Minibinder candidates for a bacterial VOC family protein, taken one at a time

Target, VOC family protein: MKLRTDEFLFFSLNLPAARDYYINVLGCSLLGEEDWGFCLLSLPDGARIGLMHPRNWSGWREGESLPEPVLCLRTDDLDTALAQLRERGASCSEPDGQPGQARGCRLTDPDGRTIYLFEDPAEPC
Starting binder: SLSEKKKEYIKKLADLIELKARVMGYNTERLKELVERFKEKISEGDIEEARKILEEIRENLRRQGMYEAQEELNYIRKKLQ

Predicted structure:
């Protein structure tokens, strides 16, 4: 089973300040941003961090605590990964999407957190 | 110009953009239509029209606040230049 990070999603009520902290204090590179509510960052080791305002996230309402960070994972072979995850007792949704196209699903951890898992298409050489 | 292998990969990335939106709970009604049209233009080699549709995809995601597919969008945009 080969799971890799796709990105970690963190939430911020003050995106400009958070972006500047990740870039100037933690040394992240800016991979892209949208002026309304998101930026994508890379740590020096290549790990990707997304920062977004929680108003764009399902289930959050103004005045609530920030949502917990969201783990997004990638795998090269979703069927193999799911078979192994289910054998190990994981709670997995049925895959969305078609074989040979994009596919993904949701995992639920023991605390009820949703973890997203996407099948990574192979890049041609 | 784009090789057939690169066209196939770009179309898979466009499918992944729509799939991420669907799995994560965004509205995909318009996005699904745009991605299918985008893939058609890539297959036809109509890069100018594919670029226009890619910008419509980007705007659709921006209006919903979806940025989880930013790397895919940026890769495709660079390859269509």
């Amino acid at each position: 089973m080969k799971l890799r990070t796709d990105e970690f999603l963190f939430f911020s009520l003050n995106l400009p300040a958070a972006r500047d902290y990740y870039i100037n204090v933690l040394g992240c590179s800016l991979l892209g941003e949208e002026d309304w509510g998101f930026c994508l960052l890379s740590l020096p080791d290549g790990a990707r961090i997304g920062l977004m305002h929680p108003r764009n996230w399902s289930g959050w309402r103004e005045g609530e605590s920030l949502p917990e960070p969201v783990l997004c994972l990638r795998t090269d072979d979703l069927d193999t990964a799911l078979a192994q995850l289910r054998e190990r007792g994981a709670s997995c949704s049925e895959p969305d999407g078609q074989p040979g196209q994009a596919r993904g699903c949701r995992l639920t951890d023991p605390d009820g957190r949703t973890i997203y898992l996407f099948e990574d298409p192979a890049e041609p050489c | 110009s784009l090789s057939e292998k690169k066209k196939e990969y770009i179309k898979k990335l466009a499918d992944l953009i729509e799939l991420k939106a669907r799995v994560m709970g965004y509205n995909t009604e318009r996005l699904k239509e745009l991605v299918e049209r985008f893939k058609e233009k890539i297959s036809e080699g109509d890069i100018e029209e594919a670029r226009k549709i890619l910008e419509e995809i980007r705007e659709n995601l921006r209006r919903q606040g979806m940025y989880e597919a930013q790397e895919e969008l940026n890769y495709i945009r660079k390859k269509l230049q």
All structures and outcomes here are computed: each verdict is a predicted change in binding, and nothing was measured.

1. The first candidate made two changes to the starting binder, Y9Q and Q70R. I'd call the pair a predicted loser for binding the target. The binder's Tyr9, on helix 1, lay across the target's Pro121, Ala122, Glu123 and Pro124. Gln70, at the start of helix 4, made only slight contact with the target's Glu34, Phe38 and Leu40. Neither new side chain was placed reliably. Gln has no aromatic ring to cover the prolines, which may explain part of the loss. The template stayed as it was.

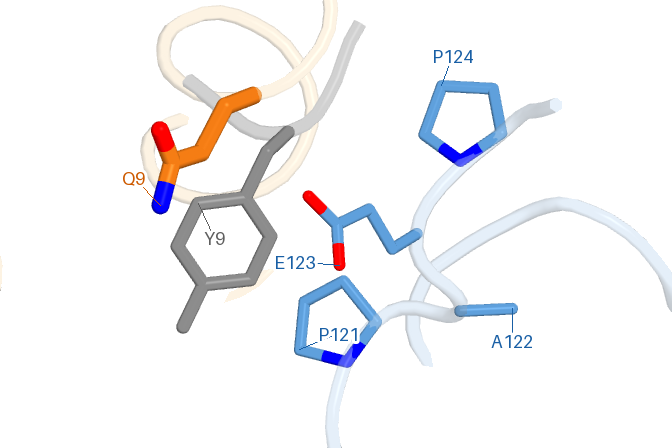
Close-up of Y9Q, with the old side chain gray, the new one orange and the target's Pro121, Ala122, Glu123 and Pro124 blue. Only one of the repeated predictions is pictured each time, with dashes for its possible hydrogen bonds; the text goes by what most predictions agree on, which may be fewer bonds.

2. Next came a single change, E71S. Against the target, the E71S form was predicted to perform better than the running best. Glu71, on helix 4, had formed a salt bridge with the target's Arg48; Ser71 kept a hydrogen bond to it. Giving up a salt bridge doesn't explain a gain. Elsewhere, though, the binder's Val23 reached Gly104, Tyr67 reached Met52 while leaving Glu34, and Gln70 reached Phe38. Perhaps the smaller side chain let its neighbors settle closer. Ser71 went into the template.

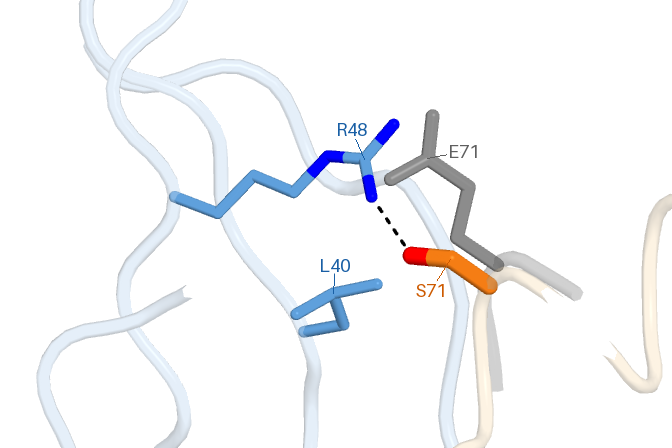
Close-up of E71S beside the target's Leu40 and Arg48.

3. The third candidate combined R22H and V23F. Binding-wise, the variant was predicted to be badly impaired. On helix 1 of the template, Arg22 paired its charge with the target's Asp96. Val23 packed against Asp96, Gly104, Cys105, Tyr116 and Phe118, while its backbone hydrogen-bonded to Arg106. The model gave no dependable position for either replacement. Phe is much bulkier than Val, so it may not have fitted this close-packed spot, but His22 could equally have contributed. Neither change was kept.

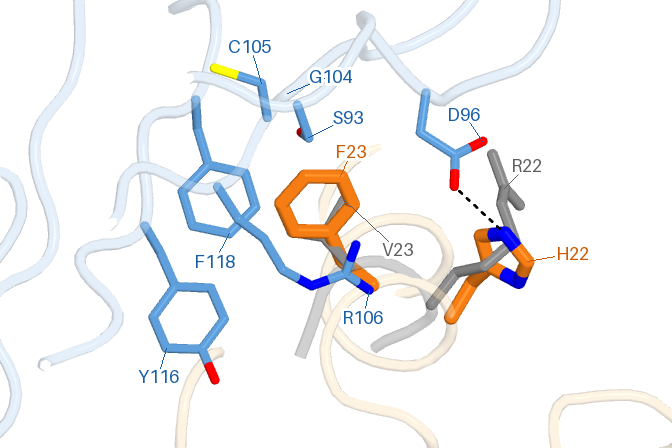
Close-up of R22H and V23F, with the target's Asp96, Gly104, Cys105, Arg106, Tyr116 and Phe118 among the residues drawn.

4. Then K5R and M24E were tried together. The predicted change in binding was a large decrease. Lys5, near the start of helix 1, touched the target's Pro124, and Arg there would keep the positive charge. Met24, further along the helix, sat on the target's Tyr116 and Phe118. Glu24 would put a negative charge against those aromatic rings, a likely reason for the loss, though the new contacts couldn't be read with confidence. The template was unchanged.

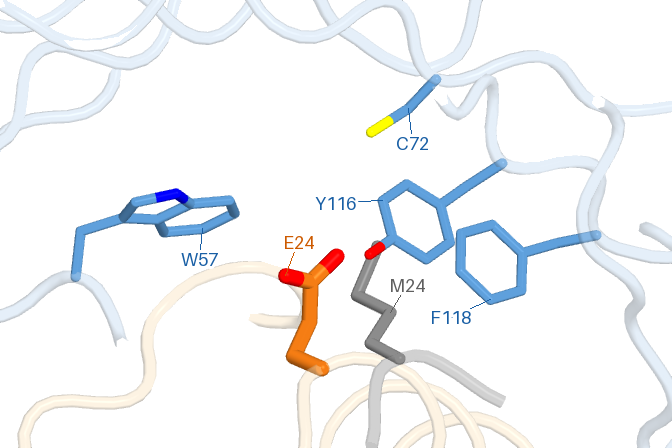
Close-up of M24E near the target's Trp57, Cys72, Tyr116 and Phe118.

5. This candidate carried L19N and Y67I. For this variant, binding to the target probably deteriorates, and by a lot. Leu19, on helix 1, packed against the target's Asp96, Ala102, Arg103 and Phe118. Tyr67, in the loop before helix 4, covered Trp36, Phe38 and Met52. Neither replacement had a trustworthy pose. Asn is polar where Leu was greasy, and Ile lacks Tyr's ring, so both patches may have lost cover. Leu19 and Tyr67 remained.

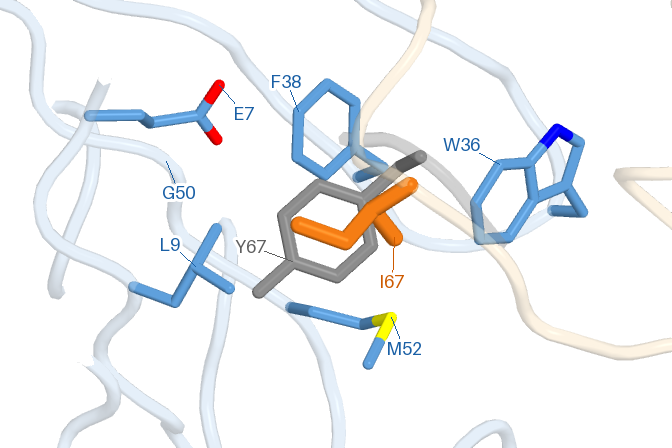
Close-up of Y67I, the variant laid onto the earlier design's pose, with the target's Leu9, Trp36, Phe38 and Met52 among the residues drawn.

6. Here the changes were K20G and V23T, both on helix 1. I'd call this pair a clear predicted loser for binding the target. Lys20 had made a salt bridge with the target's Asp6 and lain along Phe118. Val23 held the contacts described for candidate 3. The new arrangement was too uncertain to read, but Gly has no side chain at all, so it can't replace the charge facing Asp6. How much Thr23 mattered is unknown. The template stood.

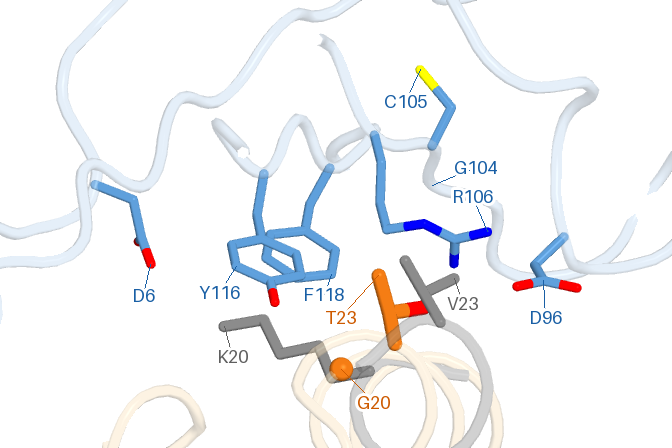
Close-up of K20G and V23T, with the target's Asp6, Asp96, Gly104, Cys105, Arg106, Tyr116 and Phe118.

7. Two tyrosines became lysines: Y9K and Y75K. Against the target, this form was predicted to perform far worse than the running best. Tyr9 still covered the target's Pro121 to Pro124 stretch, and Tyr75, on helix 4, hydrogen-bonded to Glu123. A lysine might be expected to suit Glu123, yet neither one was confidently placed. Losing Tyr9's ring over the prolines is one plausible cause. Both tyrosines stayed.

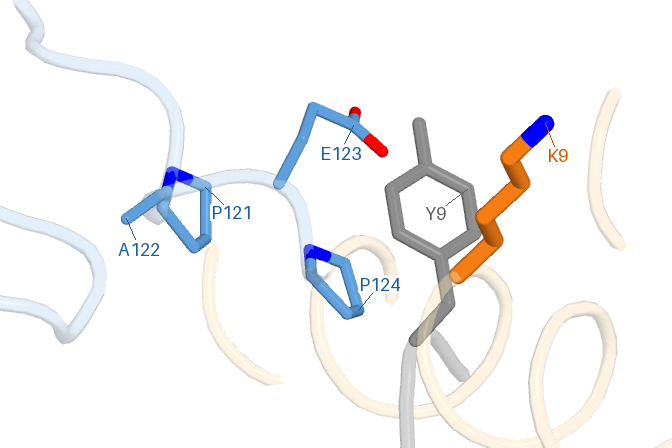
Close-up of Y9K at the target's Pro121, Ala122, Glu123 and Pro124.

8. Three changes came together: K20N, R58H and Y67L. Binding-wise, the variant was predicted to be severely impaired. Lys20 paired with the target's Asp6, and Arg58, on helix 3, paired with Glu34. Tyr67 again covered Trp36, Phe38 and Met52. Asn is neutral and His mostly so at neutral pH, so two attractions to acidic residues were probably weakened, while Leu67 gave up a ring. The replacements' poses were unreliable, and the three effects can't be separated. None was carried forward.

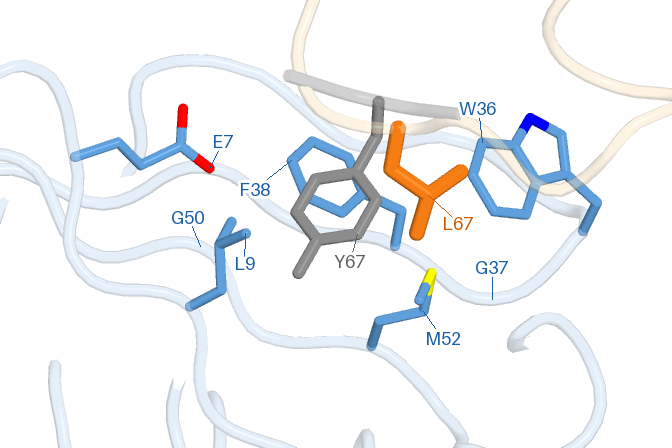
Close-up of Y67L, the variant laid onto the earlier design's pose, with the target's Leu9, Trp36, Phe38 and Met52 among the residues drawn.

9. The next pair was L19V and E68N. The predicted change in binding was a large increase. Val19 kept the target's Ala102 and Arg103 but let go of Asp96 and Phe118. Glu68, in the loop before helix 4, had packed on Leu9 and Cys72; Asn68 sat lightly against Asp6, Glu7, Cys72 and Phe118. Gln70 also lost Phe38. With fewer firm contacts overall, the gain may come from removing a negative charge near acidic Asp6 and Glu7, but the pair wasn't split. Val19 and Asn68 joined Ser71 in the template.

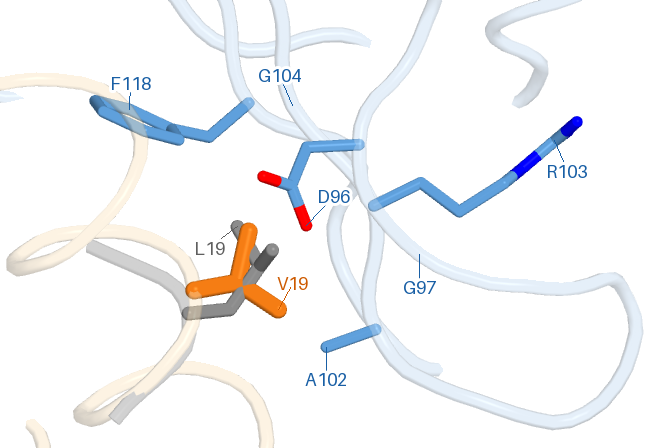
Close-up of L19V, with the target's Asp96, Ala102, Arg103 and Phe118 among the residues drawn.

10. From the updated template came Y9R, D15E and V19A, all on helix 1. For this variant, binding to the target probably deteriorates sharply. Tyr9 covered the same proline-rich stretch as before, Asp15 made slight contact with the target's Gln101 and Ala102, and Val19 packed on Ala102 and Arg103. No replacement had a dependable pose. Ala is smaller than Val and Arg has no aromatic ring, so nonpolar cover was probably lost at both ends. All three changes were dropped.

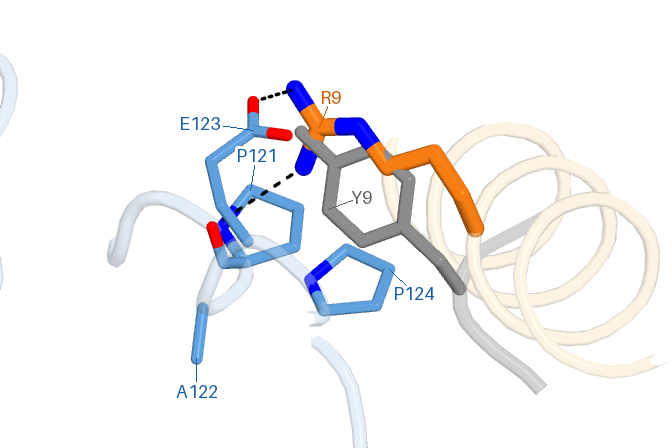
Close-up of Y9R at the target's Pro121, Ala122, Glu123 and Pro124.

11. This candidate combined K20V, S71H and Y75K. I'd call the trio a heavy predicted loser for binding the target. Val20 still touched the target's Phe118 but lost the salt bridge with Asp6. His71 gave up the hydrogen bond to Arg48, and Lys75 lost its hold on Glu123. New salt bridges appeared, from the binder's Glu72 to the target's Arg74 and from Lys79 to Glu123, without rescuing the prediction. The missing positive charge opposite Asp6 is a reasonable suspect. The template held.

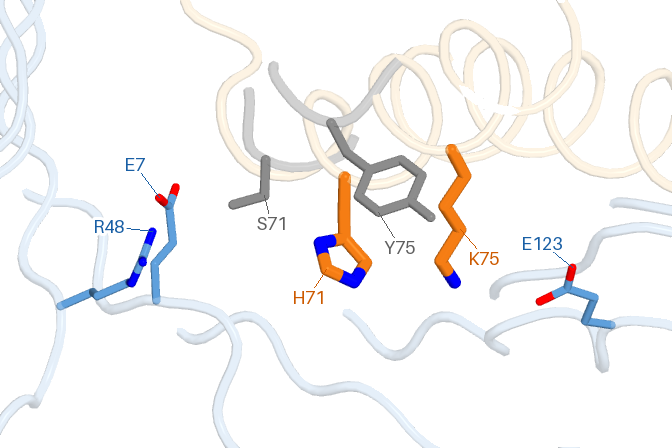
Close-up of S71H and Y75K with the target's Glu7, Arg48 and Glu123.

12. The changes here were Y9R, Y26F and R58F. Against the target, this form was predicted to perform far worse than the running best. Arg9 found real partners: a hydrogen bond to the backbone of Pro121 and a salt bridge with Glu123, plus packing on Pro124. But Tyr75 lost its hydrogen bond to Glu123, and Phe26 lost a slight touch on Trp57. Phe58 lay against Glu34 without a charge to offer it, a likely cost. Tyr9, Tyr26 and Arg58 were retained.

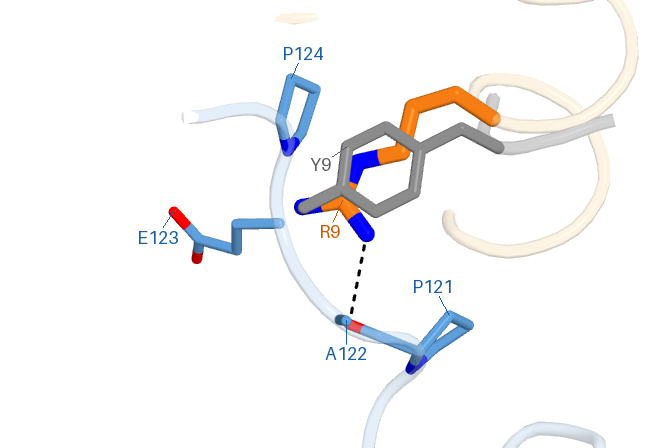
Close-up of Y9R at the target's Pro121, Ala122, Glu123 and Pro124.

13. Next were K6R and N27D. Binding-wise, the variant was predicted to be improved. Residue 6, on helix 1, grazed the target's Pro124 both as Lys and as Arg, with the positive charge preserved. Residue 27, in the loop after that helix, had no steady contact in either form. The contacts therefore don't explain the gain, and neither change can claim it. Arg6 and Asp27 entered the template together.

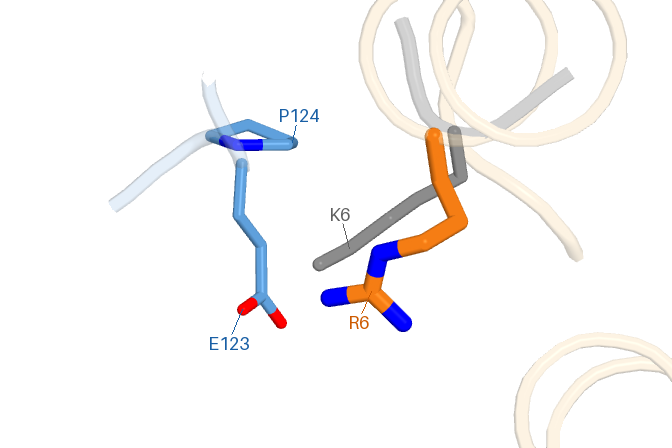
Close-up of K6R beside the target's Glu123 and Pro124.

14. Two more helix 1 changes followed, R6E and K12R. The predicted change in binding was a decrease. Glu6 lost its light touch on the target's Pro124, whereas Arg12 kept Pro121 and added a side-chain hydrogen bond to the backbone of Gly100. Glu6 reverses the charge next to a stretch containing Glu123, so repulsion may have outweighed that new bond, though the changes weren't tested apart. The template kept Arg6 and Lys12.

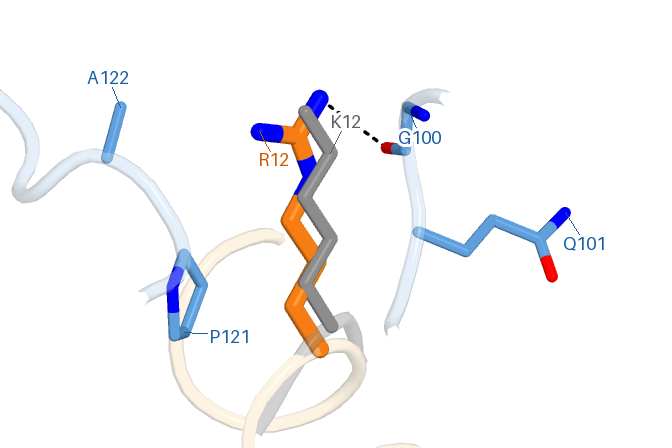
Close-up of K12R with the target's Gly100, Gln101, Pro121 and Ala122.

15. This pair was R22K and Y67L. For this variant, binding to the target probably deteriorates greatly. Lys22 preserved both the packing and the salt bridge with the target's Asp96. Tyr67 had covered Glu7, Leu9, Phe38 and Met52; Leu67 held only Trp36 and Met52. Nearby, Asn68 gained Leu9 but lost its hydrogen bond to Asp6. The smaller, ringless side chain at 67 is the more visible problem, although Lys22 isn't cleared. Neither change was adopted.

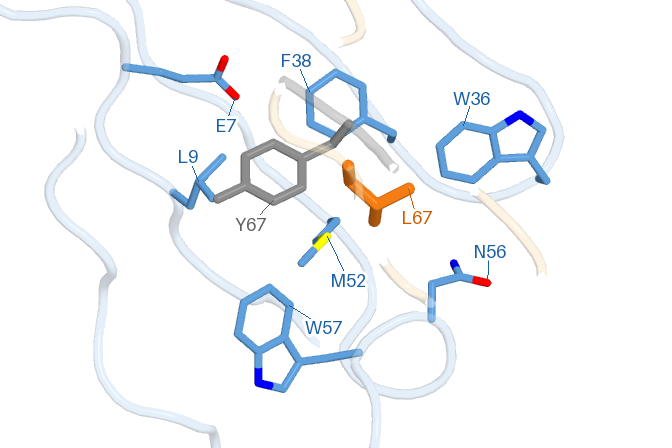
Close-up of Y67L, with the target's Glu7, Leu9, Trp36, Phe38 and Met52 among the residues drawn.

16. Here K12R came with A69T and N74S. I'd call the trio a predicted winner for binding the target. Arg12 packed on the target's Gln101 and Pro121 and hydrogen-bonded to the backbone of Gly100. Residue 69 made no steady contact before or after, and Ser74 dropped a slight touch on Leu31. The binder's Arg62 gained a salt bridge with Asp35. Arg12's added polar contact may have helped, but the credit is shared. Arg12, Thr69 and Ser74 joined the template.

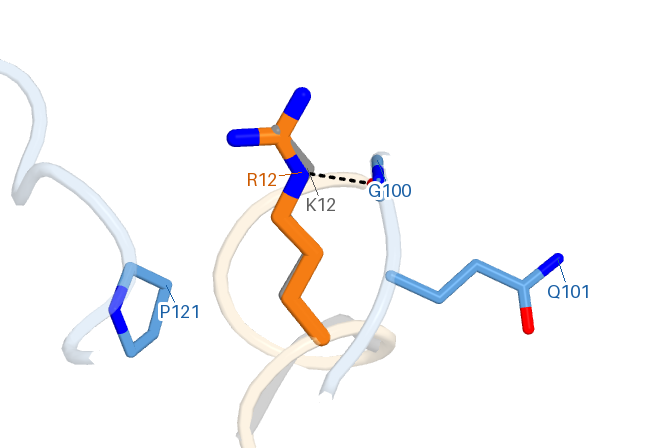
Close-up of K12R with the target's Gly100, Gln101 and Pro121.

17. Then came Y9L and R58Q. Against the target, this form was predicted to perform far worse than the running best. Leu9 touched only Pro124, where Tyr9 had covered Pro121 through Pro124. Residue 58 brushed Glu34 in both forms. Arg62 lost its salt bridge with Asp35, and Asn68 let go of Glu7. Leu is greasy but lacks the ring, so nonpolar character alone may not be enough at position 9. The template was left alone.

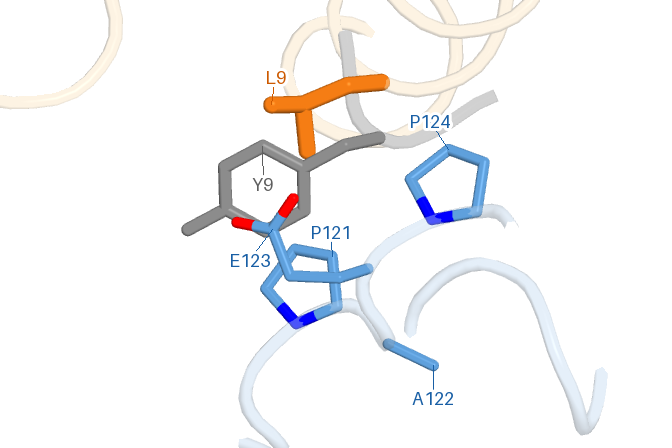
Close-up of Y9L at the target's Pro121, Ala122, Glu123 and Pro124.

18. This candidate held V19N, M24E and N68Y. Binding-wise, the variant was predicted to be strongly impaired. Val19 packed on the target's Ala102 and Arg103, Met24 on Cys72, Tyr116 and Phe118, and Asn68 hydrogen-bonded to Asp6 while touching Glu7 and Cys72. The replacements couldn't be placed with confidence. Asn19 and Glu24 both bring polarity to nonpolar contacts, a probable cause, with Tyr68's share unknown. All three were rejected.

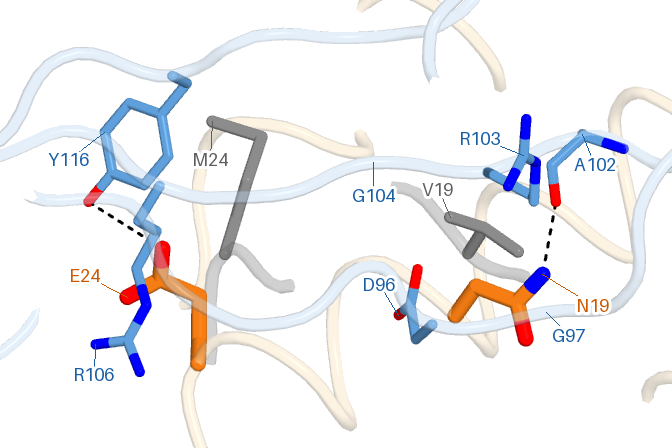
Close-up of V19N and M24E, with the target's Asp96, Ala102, Arg103 and Tyr116 among the residues drawn.

The overall best was therefore candidate 16, predicted to bind far better than the starting binder. It carries K6R, K12R, L19V, N27D, E68N, A69T, E71S and N74S.

Best design: SLSEKRKEYIKRLADLIEVKARVMGYDTERLKELVERFKEKISEGDIEEARKILEEIRENLRRQGMYNTQSELSYIRKKLQ

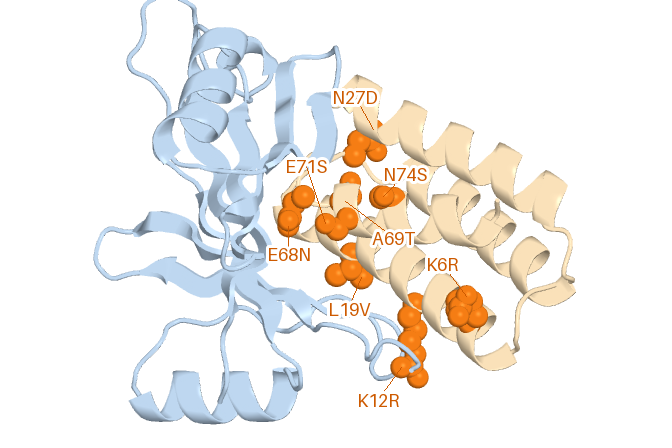
The whole final complex, target pale blue and binder pale orange, with the side chains that differ from the start shown as orange spheres.

What does this target want from a binder? The predictions favor a helix 1 that is greasy in places and positively charged in others. At position 9, keep Tyr over Pro121 to Pro124: Gln, Lys, Arg and Leu all fared worse, always alongside other changes. Val at 19 and 23 and Met at 24 suit the nonpolar surface around Ala102, Tyr116 and Phe118; avoid Asn at 19 and Glu at 24. Lys20 facing Asp6 and Arg22 facing Asp96 look worth keeping, and Arg12 is promising near Gly100.

In the loop before helix 4, position 67 wants Tyr's broad ring, since Ile and Leu both lost. Asn68 beside Asp6 looks preferable to Glu, though it arrived with L19V. At 71, Ser beat Glu on its own, the one cleanly isolated lesson here. In general, avoid adding negative charge near this target's acidic patches, and don't assume that a new salt bridge pays for lost aromatic cover.